Engineer: The target is the cytotoxic translational repressor of a toxin-antitoxin stability system.

Target sequence: MNEVVYTRKAAKQLRRIQPVDSKAIRNECNKLTGMPNCSNVKALTNHEYQYRLRVGNFRVFFNFDGAICIVTIEEVKKRDERTY

Starting antibody Fv, numbered sequentially along each chain: VH: QVQLQQSGDDLVKPGASVKLSCKASGYTFTDDPMDWIKQRPGQGLEWIGRIYPDNGKTYYNEIFKGKATLTVDISSSTAYIQLSSLSSEDSAVYFCARPGPFLNFFFYWGQGTSVTVSS VL: DIQMTQSPASLSASVGETVTITCRTSGDILFNLAWYQQKQGKSPQLLVYNVDFEADGVPSRFSGSGSVTQYTLKISSLQPEDFGNYYCQHSYLFLNTFGGGTKVEIK

Here is the predicted structure of the unmutated complex.
């Protein structure tokens, strides 16, 4: 079971998102206490972040340190629909 | 359902030690940490520390280091707090509380144990 | 070190009134805030976690809000069972801090 923390950058991004969406994103982030056994998570390769969580049209980028049991929410961005 | 059953109230003398218990049921004891919180009469809540039953790792509020010792007995699903060198400032209600499913917040509380230190 | 200041220390209100309780922090706590209710002679009970998420079984008249360094608990249409003590709580990296508490009394 992991502590889920936000960076100042991720917190600022969440505060700019519409309140209903921001709360929905934070609700899904709370479930990351269950890492590495979580749904809707993709491990990233050749990327500055280790993992991505999908929440509707948003993507949550995060790092997981299993040695200290911390999940760090690094960024929250809207999905780029033109690149899929 | 998750239940935390605490030991009965104690009347103790200054300078003694006391060991309080918190028996957990309704979940797998080693899956979640256990915390202890102090409340002096008419006062607010003070976090004492946390113990992880699976590996015995502890975290303490700095002001309780040397005063409180947290332990567990996995076979009985019981958490303990030992308070040493008791003084009148240790007279309080002591709660056990389990965080989770989110580690930052206390979803389940024991009923509290009152410790009275009198000369 | 994040310091927490809870206000007011006490308030008096009538049944049916709406009250707010404030918790101020010395720095950004990044959504790590909860509210607890404690009735006389009872254990605390979680009302709100992560700023604005209501715990299971909590009446909808309790709501949390806030951001960065200022957080509020709102109790709409007070009921007789709502009188008691309220505490905010901050958690970060395995450390926990409670606010000083607010006593809500019948006017």
């Amino acid at each position: 079971m992991n502590e889920v923390v936000y960076t100042r950058k991720a917190a600022k991004q969440l505060r700019r998102i519409q309140p209903v969406d921001s709360k929905a994103i934070r609700n899904e982030c709370n479930k990351l206490t269950g890492m590495p056994n979580c749904s809707n998570v993709k491990a990233l390769t050749n990327h500055e972040y280790q993992y991505r969580l999908r929440v509707g049209n948003f993507r949550v980028f995060f790092n997981f340190d299993g040695a200290i049991c911390i999940v760090t929410i690094e960024e929250v961005k809207k999905r780029d629909e033109r690149t899929y | 359902q998750v239940q935390l059953q605490q030991s009965g109230d104690d009347l103790v003398k200054p300078g003694a030690s006391v060991k309080l218990s918190c028996k957990a049921s309704g979940y797998t004891f080693t899956d979640d940490p256990m915390d202890w919180i102090k409340q002096r009469p008419g006062q607010g809540l003070e976090w004492i520390g946390r113990i992880y039953p699976d590996n015995g790792k502890t975290y303490y509020n700095e002001i309780f280091k040397g005063k409180a010792t947290l332990t567990v007995d996995i076979s009985s699903s019981t958490a303990y707090i030992q308070l040493s060198s008791l003084s009148s400032e240790d007279s309080a209600v002591y709660f056990c509380a389990r965080p989770g499913p989110f580690l930052n917040f206390f979803f389940y509380w024991g009923q509290g144990t009152s410790v009275t230190v009198s000369s | 070190d994040i310091q927490m200041t809870q206000s007011p220390a006490s308030l008096s209100a009538s049944v049916g009134e709406t009250v707010t309780i404030t918790c101020r922090t010395s720095g950004d706590i990044l959504f790590n805030l909860a509210w607890y209710q404690q009735k006389q002679g009872k254990s605390p009970q979680l009302l709100v976690y992560n700023v604005d998420f209501e715990a299971d079984g909590v009446p909808s008249r309790f709501s949390g809000s806030g951001s960065v360094t200022q957080y509020t608990l709102k109790i709409s249409s007070l009921q007789p069972e709502d009188f008691g003590n309220y505490y905010c709580q901050h958690s970060y990296l395995f450390l926990n801090t409670f606010g000083g508490g607010t006593k809500v009394e019948i006017k």

Analyst: Nothing here is measured; every structure and every effect on binding is a model's prediction.

Engineer: True or false: L:L30E is predicted to weaken binding.

Analyst: True, and by a lot. L:Leu30, in CDR-L1, rests against the target's Tyr6, Thr7 and Arg8, while the glutamate variant has no reliable pose. A carboxylate probably cannot replace that hydrophobic packing, even with an arginine nearby.

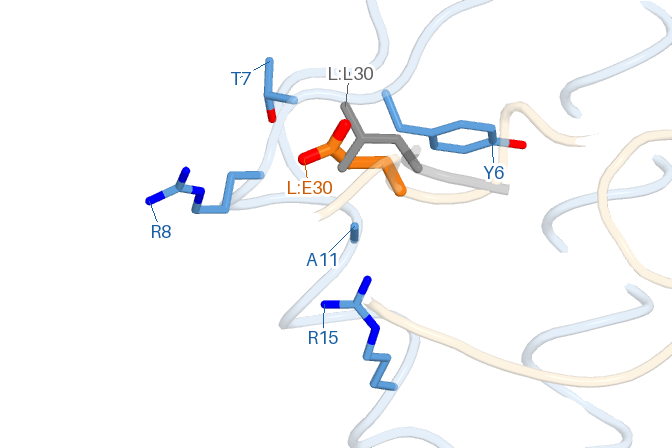
L:L30E beside the target's Tyr6, Thr7 and Arg8, with the old side chain gray, the new one orange and target residues blue. The close-ups each come from a single predicted structure, whose polar contacts are dashed; the discussion ignores those that don't recur across predictions.

Engineer: How does L:L30E with L:F53I compare with the best design so far?

Analyst: Its predicted affinity falls far short. L:Phe53, in CDR-L2, lies against the target's Lys23, Arg26 and Asn27, but the variant cannot be placed with confidence. The glutamate does that alone, so we learn little about the isoleucine.

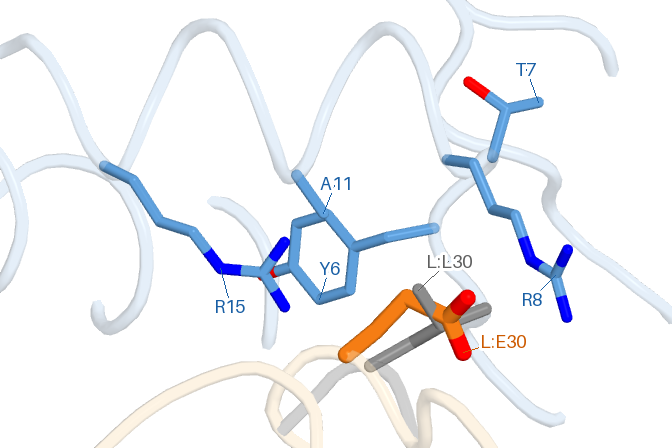
L:L30E with the target's Tyr6, Arg8 and Arg15.

Engineer: Should H:F102N with L:F53I bind worse?

Analyst: No, it should bind about the same. In CDR-H3, H:Asn102 keeps the phenylalanine's contact with the target's Asn30 and adds a hydrogen bond to it. L:Ile53 still meets the target's Lys23 and Asn27 but loses Arg26. Neither ring seems essential, and the starting design stays.

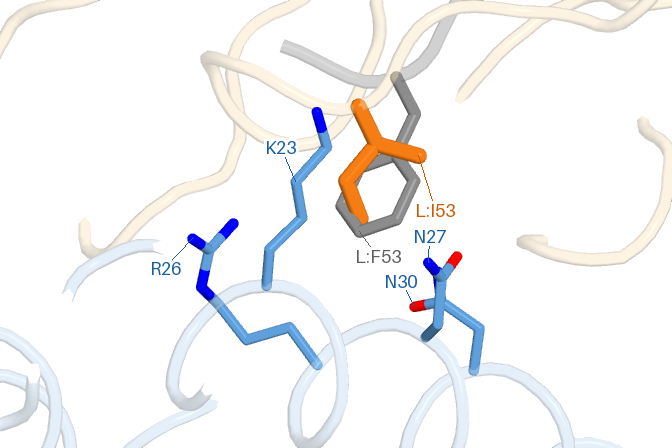
L:F53I with the target's Lys23, Arg26 and Asn27.

Engineer: Is binding lost with H:F102N alone?

Analyst: No, the prediction is that it's preserved. This time the asparagine leaves the target's Asn30 and only grazes Asn2, Glu3 and Thr33, so that hydrogen bond is not dependable. Elsewhere, L:Tyr92 gains contact with the target's Val5. The substitution is not kept.

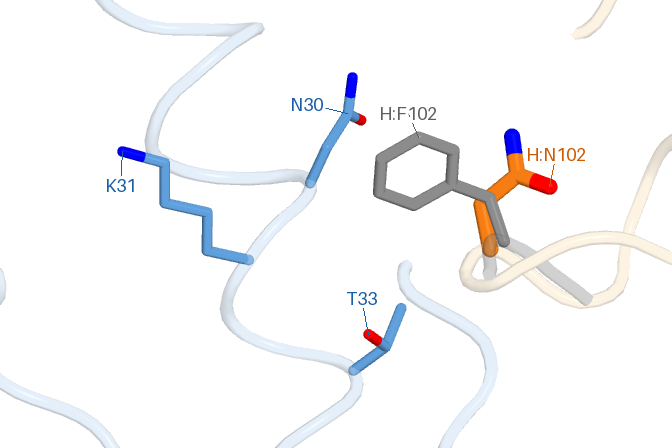
H:F102N with the target's Asn30, Lys31 and Thr33.

Engineer: Does L:N32Q with L:L93R weaken or strengthen binding?

Analyst: It weakens predicted binding sharply, leaving no trustworthy pose. L:Asn32 only brushes the target's Val4, whereas L:Leu93, in CDR-L3, packs against the target's Ile70 and makes a backbone hydrogen bond to Glu3. Arginine may suit that hydrophobic contact poorly, but the two substitutions cannot be separated.

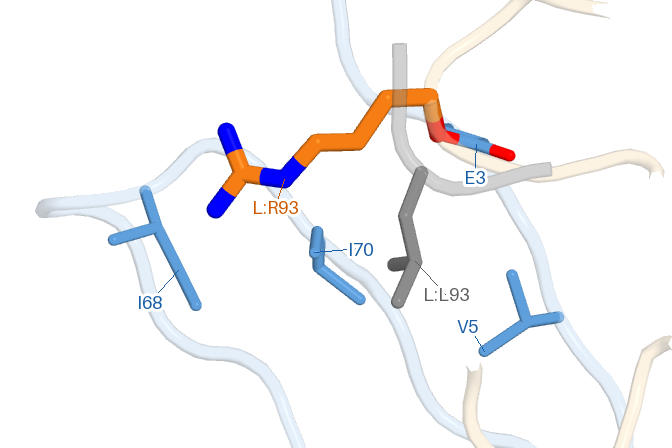
L:L93R with the target's Glu3, Val5 and Ile70.

Engineer: What is the expected outcome of H:F102N with L:L30E?

Analyst: Probably much diminished binding, with no settled pose. The asparagine is neutral alone, so the likely cause is again the loss of leucine packing on the target's Tyr6, Thr7 and Arg8.

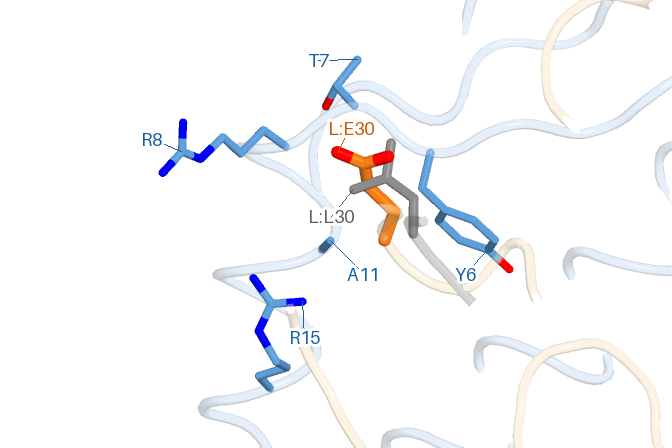
L:L30E near the target's Tyr6, Thr7 and Arg8.

Engineer: True or false: L:L30F with L:Y49Q makes a weaker binder.

Analyst: True, far weaker in the model, and its placement is uncertain. The framework residue L:Tyr49 hardly reaches the target's Asn30. Phenylalanine keeps L:30 hydrophobic, so shape may matter there too, though losing the tyrosine could also be responsible.

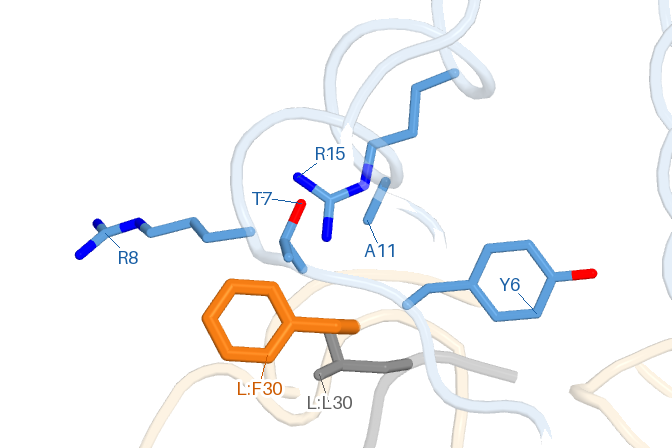
L:L30F with the target's Tyr6, Arg8 and Ala11.

Engineer: How does H:P101A with H:L103T compare with the best design so far?

Analyst: It is predicted to outperform it, and both substitutions carry forward. H:Pro101 skims the target's Met1 and Thr33, and alanine makes no lasting contact. H:Leu103 packs against the target's Met1, Asn2 and Glu3, while threonine only brushes Met1 and Thr33.

The new contacts come from neighbours: H:Pro99 meets the target's Met1, and H:Phe102 reaches Lys31. Removing a proline and a bulky side chain may let CDR-H3 settle differently, but neither substitution can be credited alone.

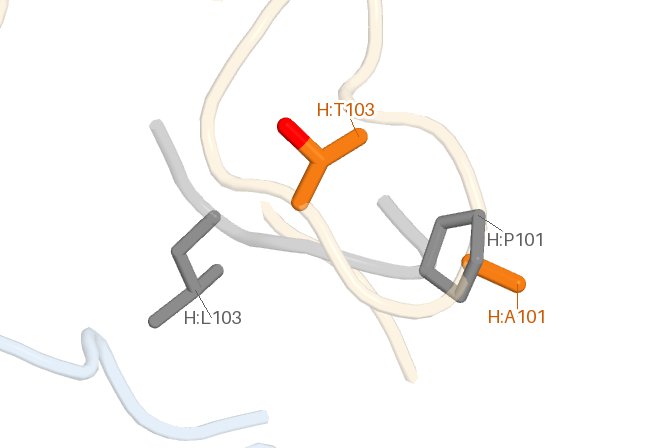
H:L103T and H:P101A, with the earlier binder overlaid on the variant's pose and no target residue near enough to draw.

Engineer: On that background, should L:L30E bind worse?

Analyst: Yes, far worse by prediction, again without a credible pose. The altered heavy chain does not appear to make up for removing leucine from the target's Tyr6, Thr7 and Arg8.

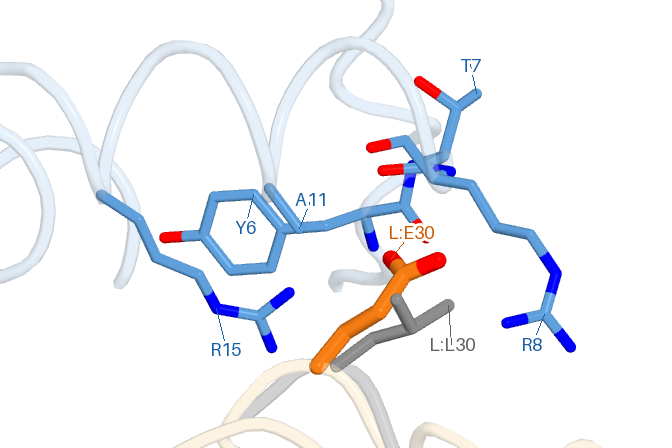
L:L30E overlaid on the earlier design's pose, with the target's Tyr6, Thr7 and Arg8.

Engineer: Is binding lost with H:P33N and L:L93E?

Analyst: Yes, computed binding declines steeply, and the complex is unresolved. H:Pro33 has only slight contact with the target's Met1. At L:93, glutamate would put a charge beside the target's hydrophobic Ile70 and acidic Glu3. Both charged replacements there accompany large losses, though losing the proline could also disturb CDR-H1.

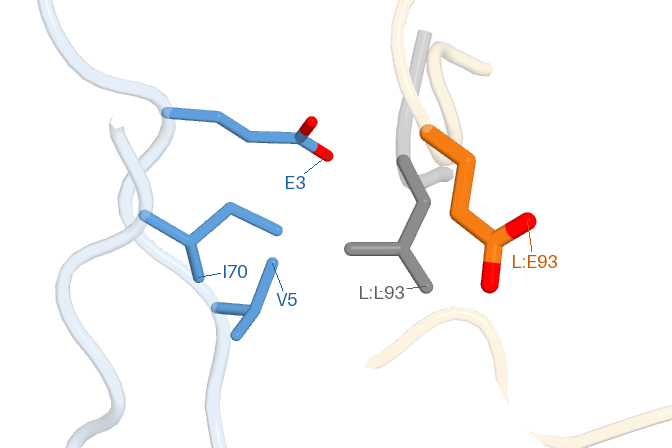
L:L93E with the target's Glu3, Val5 and Ile70.

Engineer: Does L:F53S with L:F94Y weaken or strengthen binding?

Analyst: The model has it weakening greatly, with no firm pose. L:Phe94, in CDR-L3, lies against the target's Glu3 and Ile70, with a backbone hydrogen bond to Glu3. Tyrosine's hydroxyl might crowd that site, or serine might be too small to cover the target's Lys23, Arg26 and Asn27.

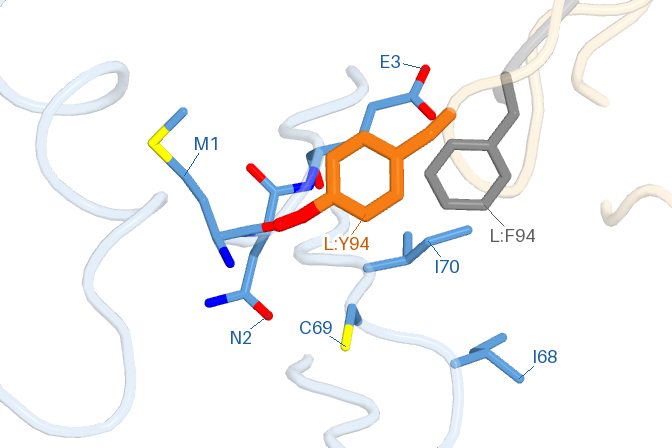
L:F94Y with the target's Glu3, Ile68, Cys69 and Ile70.

Engineer: What is the expected outcome of L:F53Y with L:F94K?

Analyst: Probably far poorer binding, and no dependable structure. Tyrosine keeps a ring at L:53, while lysine removes the one against the target's Ile70. The chance to pair with the target's Glu3 seems insufficient, although either substitution could be at fault.

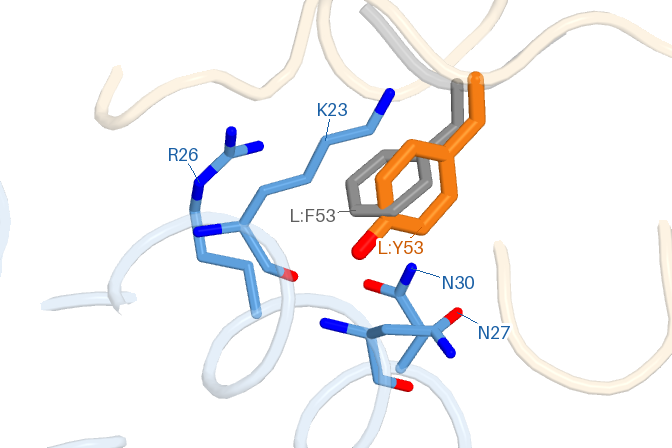
L:F53Y overlaid on the earlier design's pose, with the target's Lys23, Arg26 and Asn27.

Engineer: True or false: H:T103I with L:L30R weakens binding.

Analyst: True, the predicted drop is large and the pose unclear. H:Thr103 has little target contact to lose. Arginine at L:30 gives up leucine's packing and brings positive charge near the target's Arg8 and Arg15. That makes it the likelier cause, though it is not tested alone.

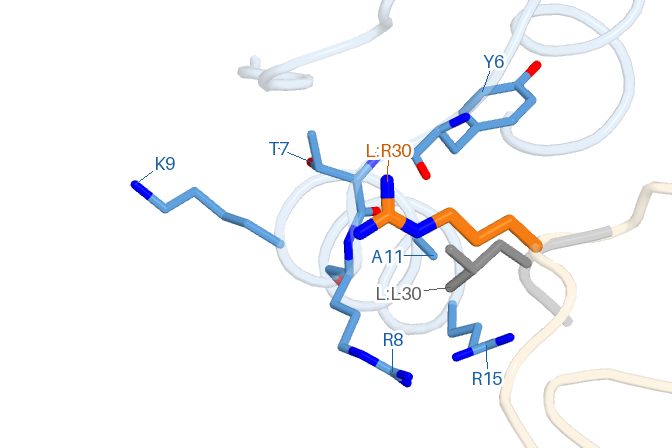
L:L30R overlaid on the earlier design's pose, with the target's Tyr6, Arg8 and Arg15.

Engineer: How does H:D32Y compare with the best design so far?

Analyst: It comes out ahead in predicted affinity and is kept. In the current design, H:Asp32 of CDR-H1 scarcely reaches the target's Met1, whereas tyrosine packs against it. An aromatic face plausibly suits methionine better than a short carboxylate does, and here the gain belongs to a single substitution.

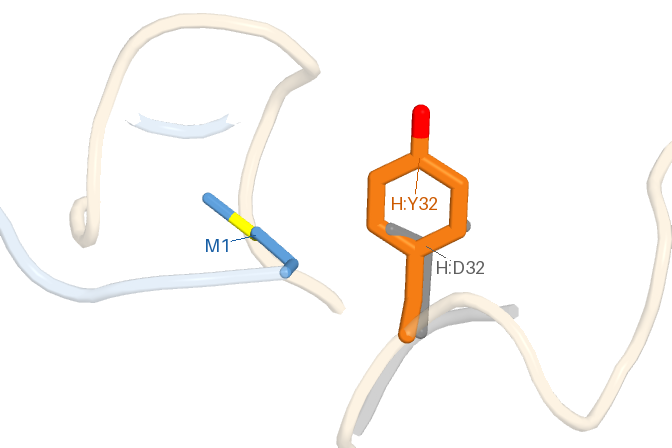
H:D32Y with the target's Met1.

Engineer: Should H:F102N with L:F94H bind worse?

Analyst: No, it should bind better, and both carry forward. H:Asn102 retains contact with the target's Asn30 and Lys31. L:His94 keeps the backbone hydrogen bond to the target's Glu3 and the packing on Ile70, while adding contact with Cys69 and a hydrogen bond to the backbone of Ile68. H:Tyr52 also gains the target's Cys69, and L:Leu93 its Val5.

Histidine offers a compact ring that can hydrogen bond, which may explain why it fares differently from tyrosine and lysine, though their partner substitutions differ. H:F102N is neutral on the starting design, which points toward histidine without isolating it.

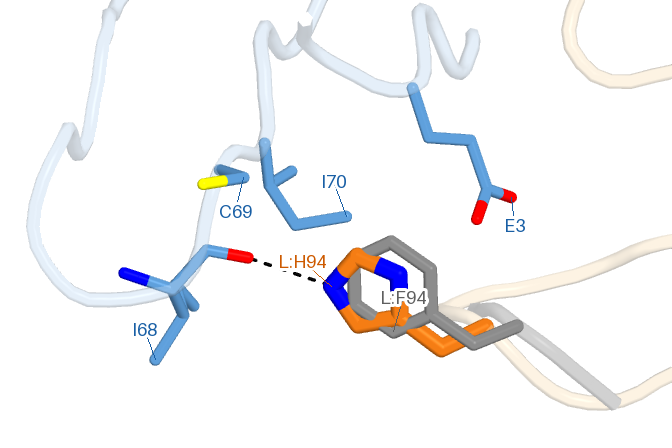
L:F94H with the target's Glu3, Ile68, Cys69 and Ile70.

Engineer: Is binding lost with H:Y52L and L:N50I?

Analyst: Yes, modelled binding declines, and neither is kept. In CDR-H2, leucine retains little of the tyrosine's contact with the target's Cys69. In CDR-L2, isoleucine keeps the backbone hydrogen bond to the target's Arg26 but lacks the amide that bonds to Asn30. Either loss could matter. H:Arg50 gains a salt bridge to the target's Glu3, and L:Leu30 reaches Ala11, apparently without compensating.

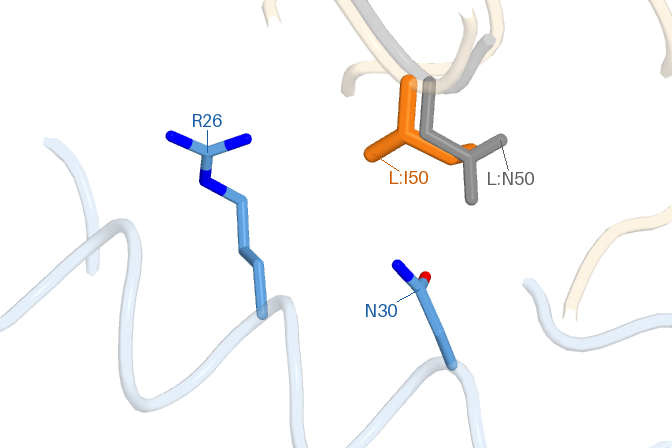
L:N50I with the target's Arg26 and Asn30.

Engineer: Which design is best overall?

Analyst: The one carrying H:D32Y, H:P101A, H:F102N, H:L103T and L:F94H. It is predicted to bind far better than the start, with a confidently modelled interface.

Its sequence: VH: QVQLQQSGDDLVKPGASVKLSCKASGYTFTDYPMDWIKQRPGQGLEWIGRIYPDNGKTYYNEIFKGKATLTVDISSSTAYIQLSSLSSEDSAVYFCARPGANTNFFFYWGQGTSVTVSS VL: DIQMTQSPASLSASVGETVTITCRTSGDILFNLAWYQQKQGKSPQLLVYNVDFEADGVPSRFSGSGSVTQYTLKISSLQPEDFGNYYCQHSYLHLNTFGGGTKVEIK

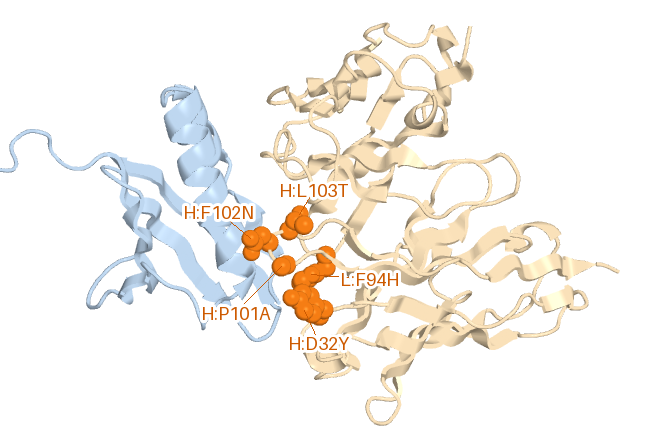
The whole final complex, with the target pale blue, the binder pale orange and side chains that differ from the start as orange spheres.

Engineer: What does this target want from a binder?

Analyst: The predictions favor a light chain that supplies well-fitted hydrophobic side chains: leucine at L:30 against the target's Tyr6, Thr7 and Arg8, leucine at L:93 against its Val5 and Ile70, and a sizeable nonpolar residue at L:53. L:Phe31 also covers the target's Tyr6, Ala11, Leu14 and Arg26, though it is never varied.

Polar contacts surround that packing. L:His94 bonds to the target's Ile68 backbone, and L:Asn50 to its Asn30. L:Asp28 and L:Asp52, both unvaried, form salt bridges with the target's Arg15 and Arg26, respectively.

On the heavy chain, the predictions favor tyrosine at H:32 against the target's Met1, keeping H:Tyr52 by its Cys69, and the smaller pair H:Ala101 and H:Thr103, while H:102 accepts phenylalanine or asparagine. They argue most clearly against glutamate at L:30 and, on evidence from paired substitutions, against other replacements there or charges at L:93 and L:94. A charged target residue nearby is not reason enough to give up a packed side chain.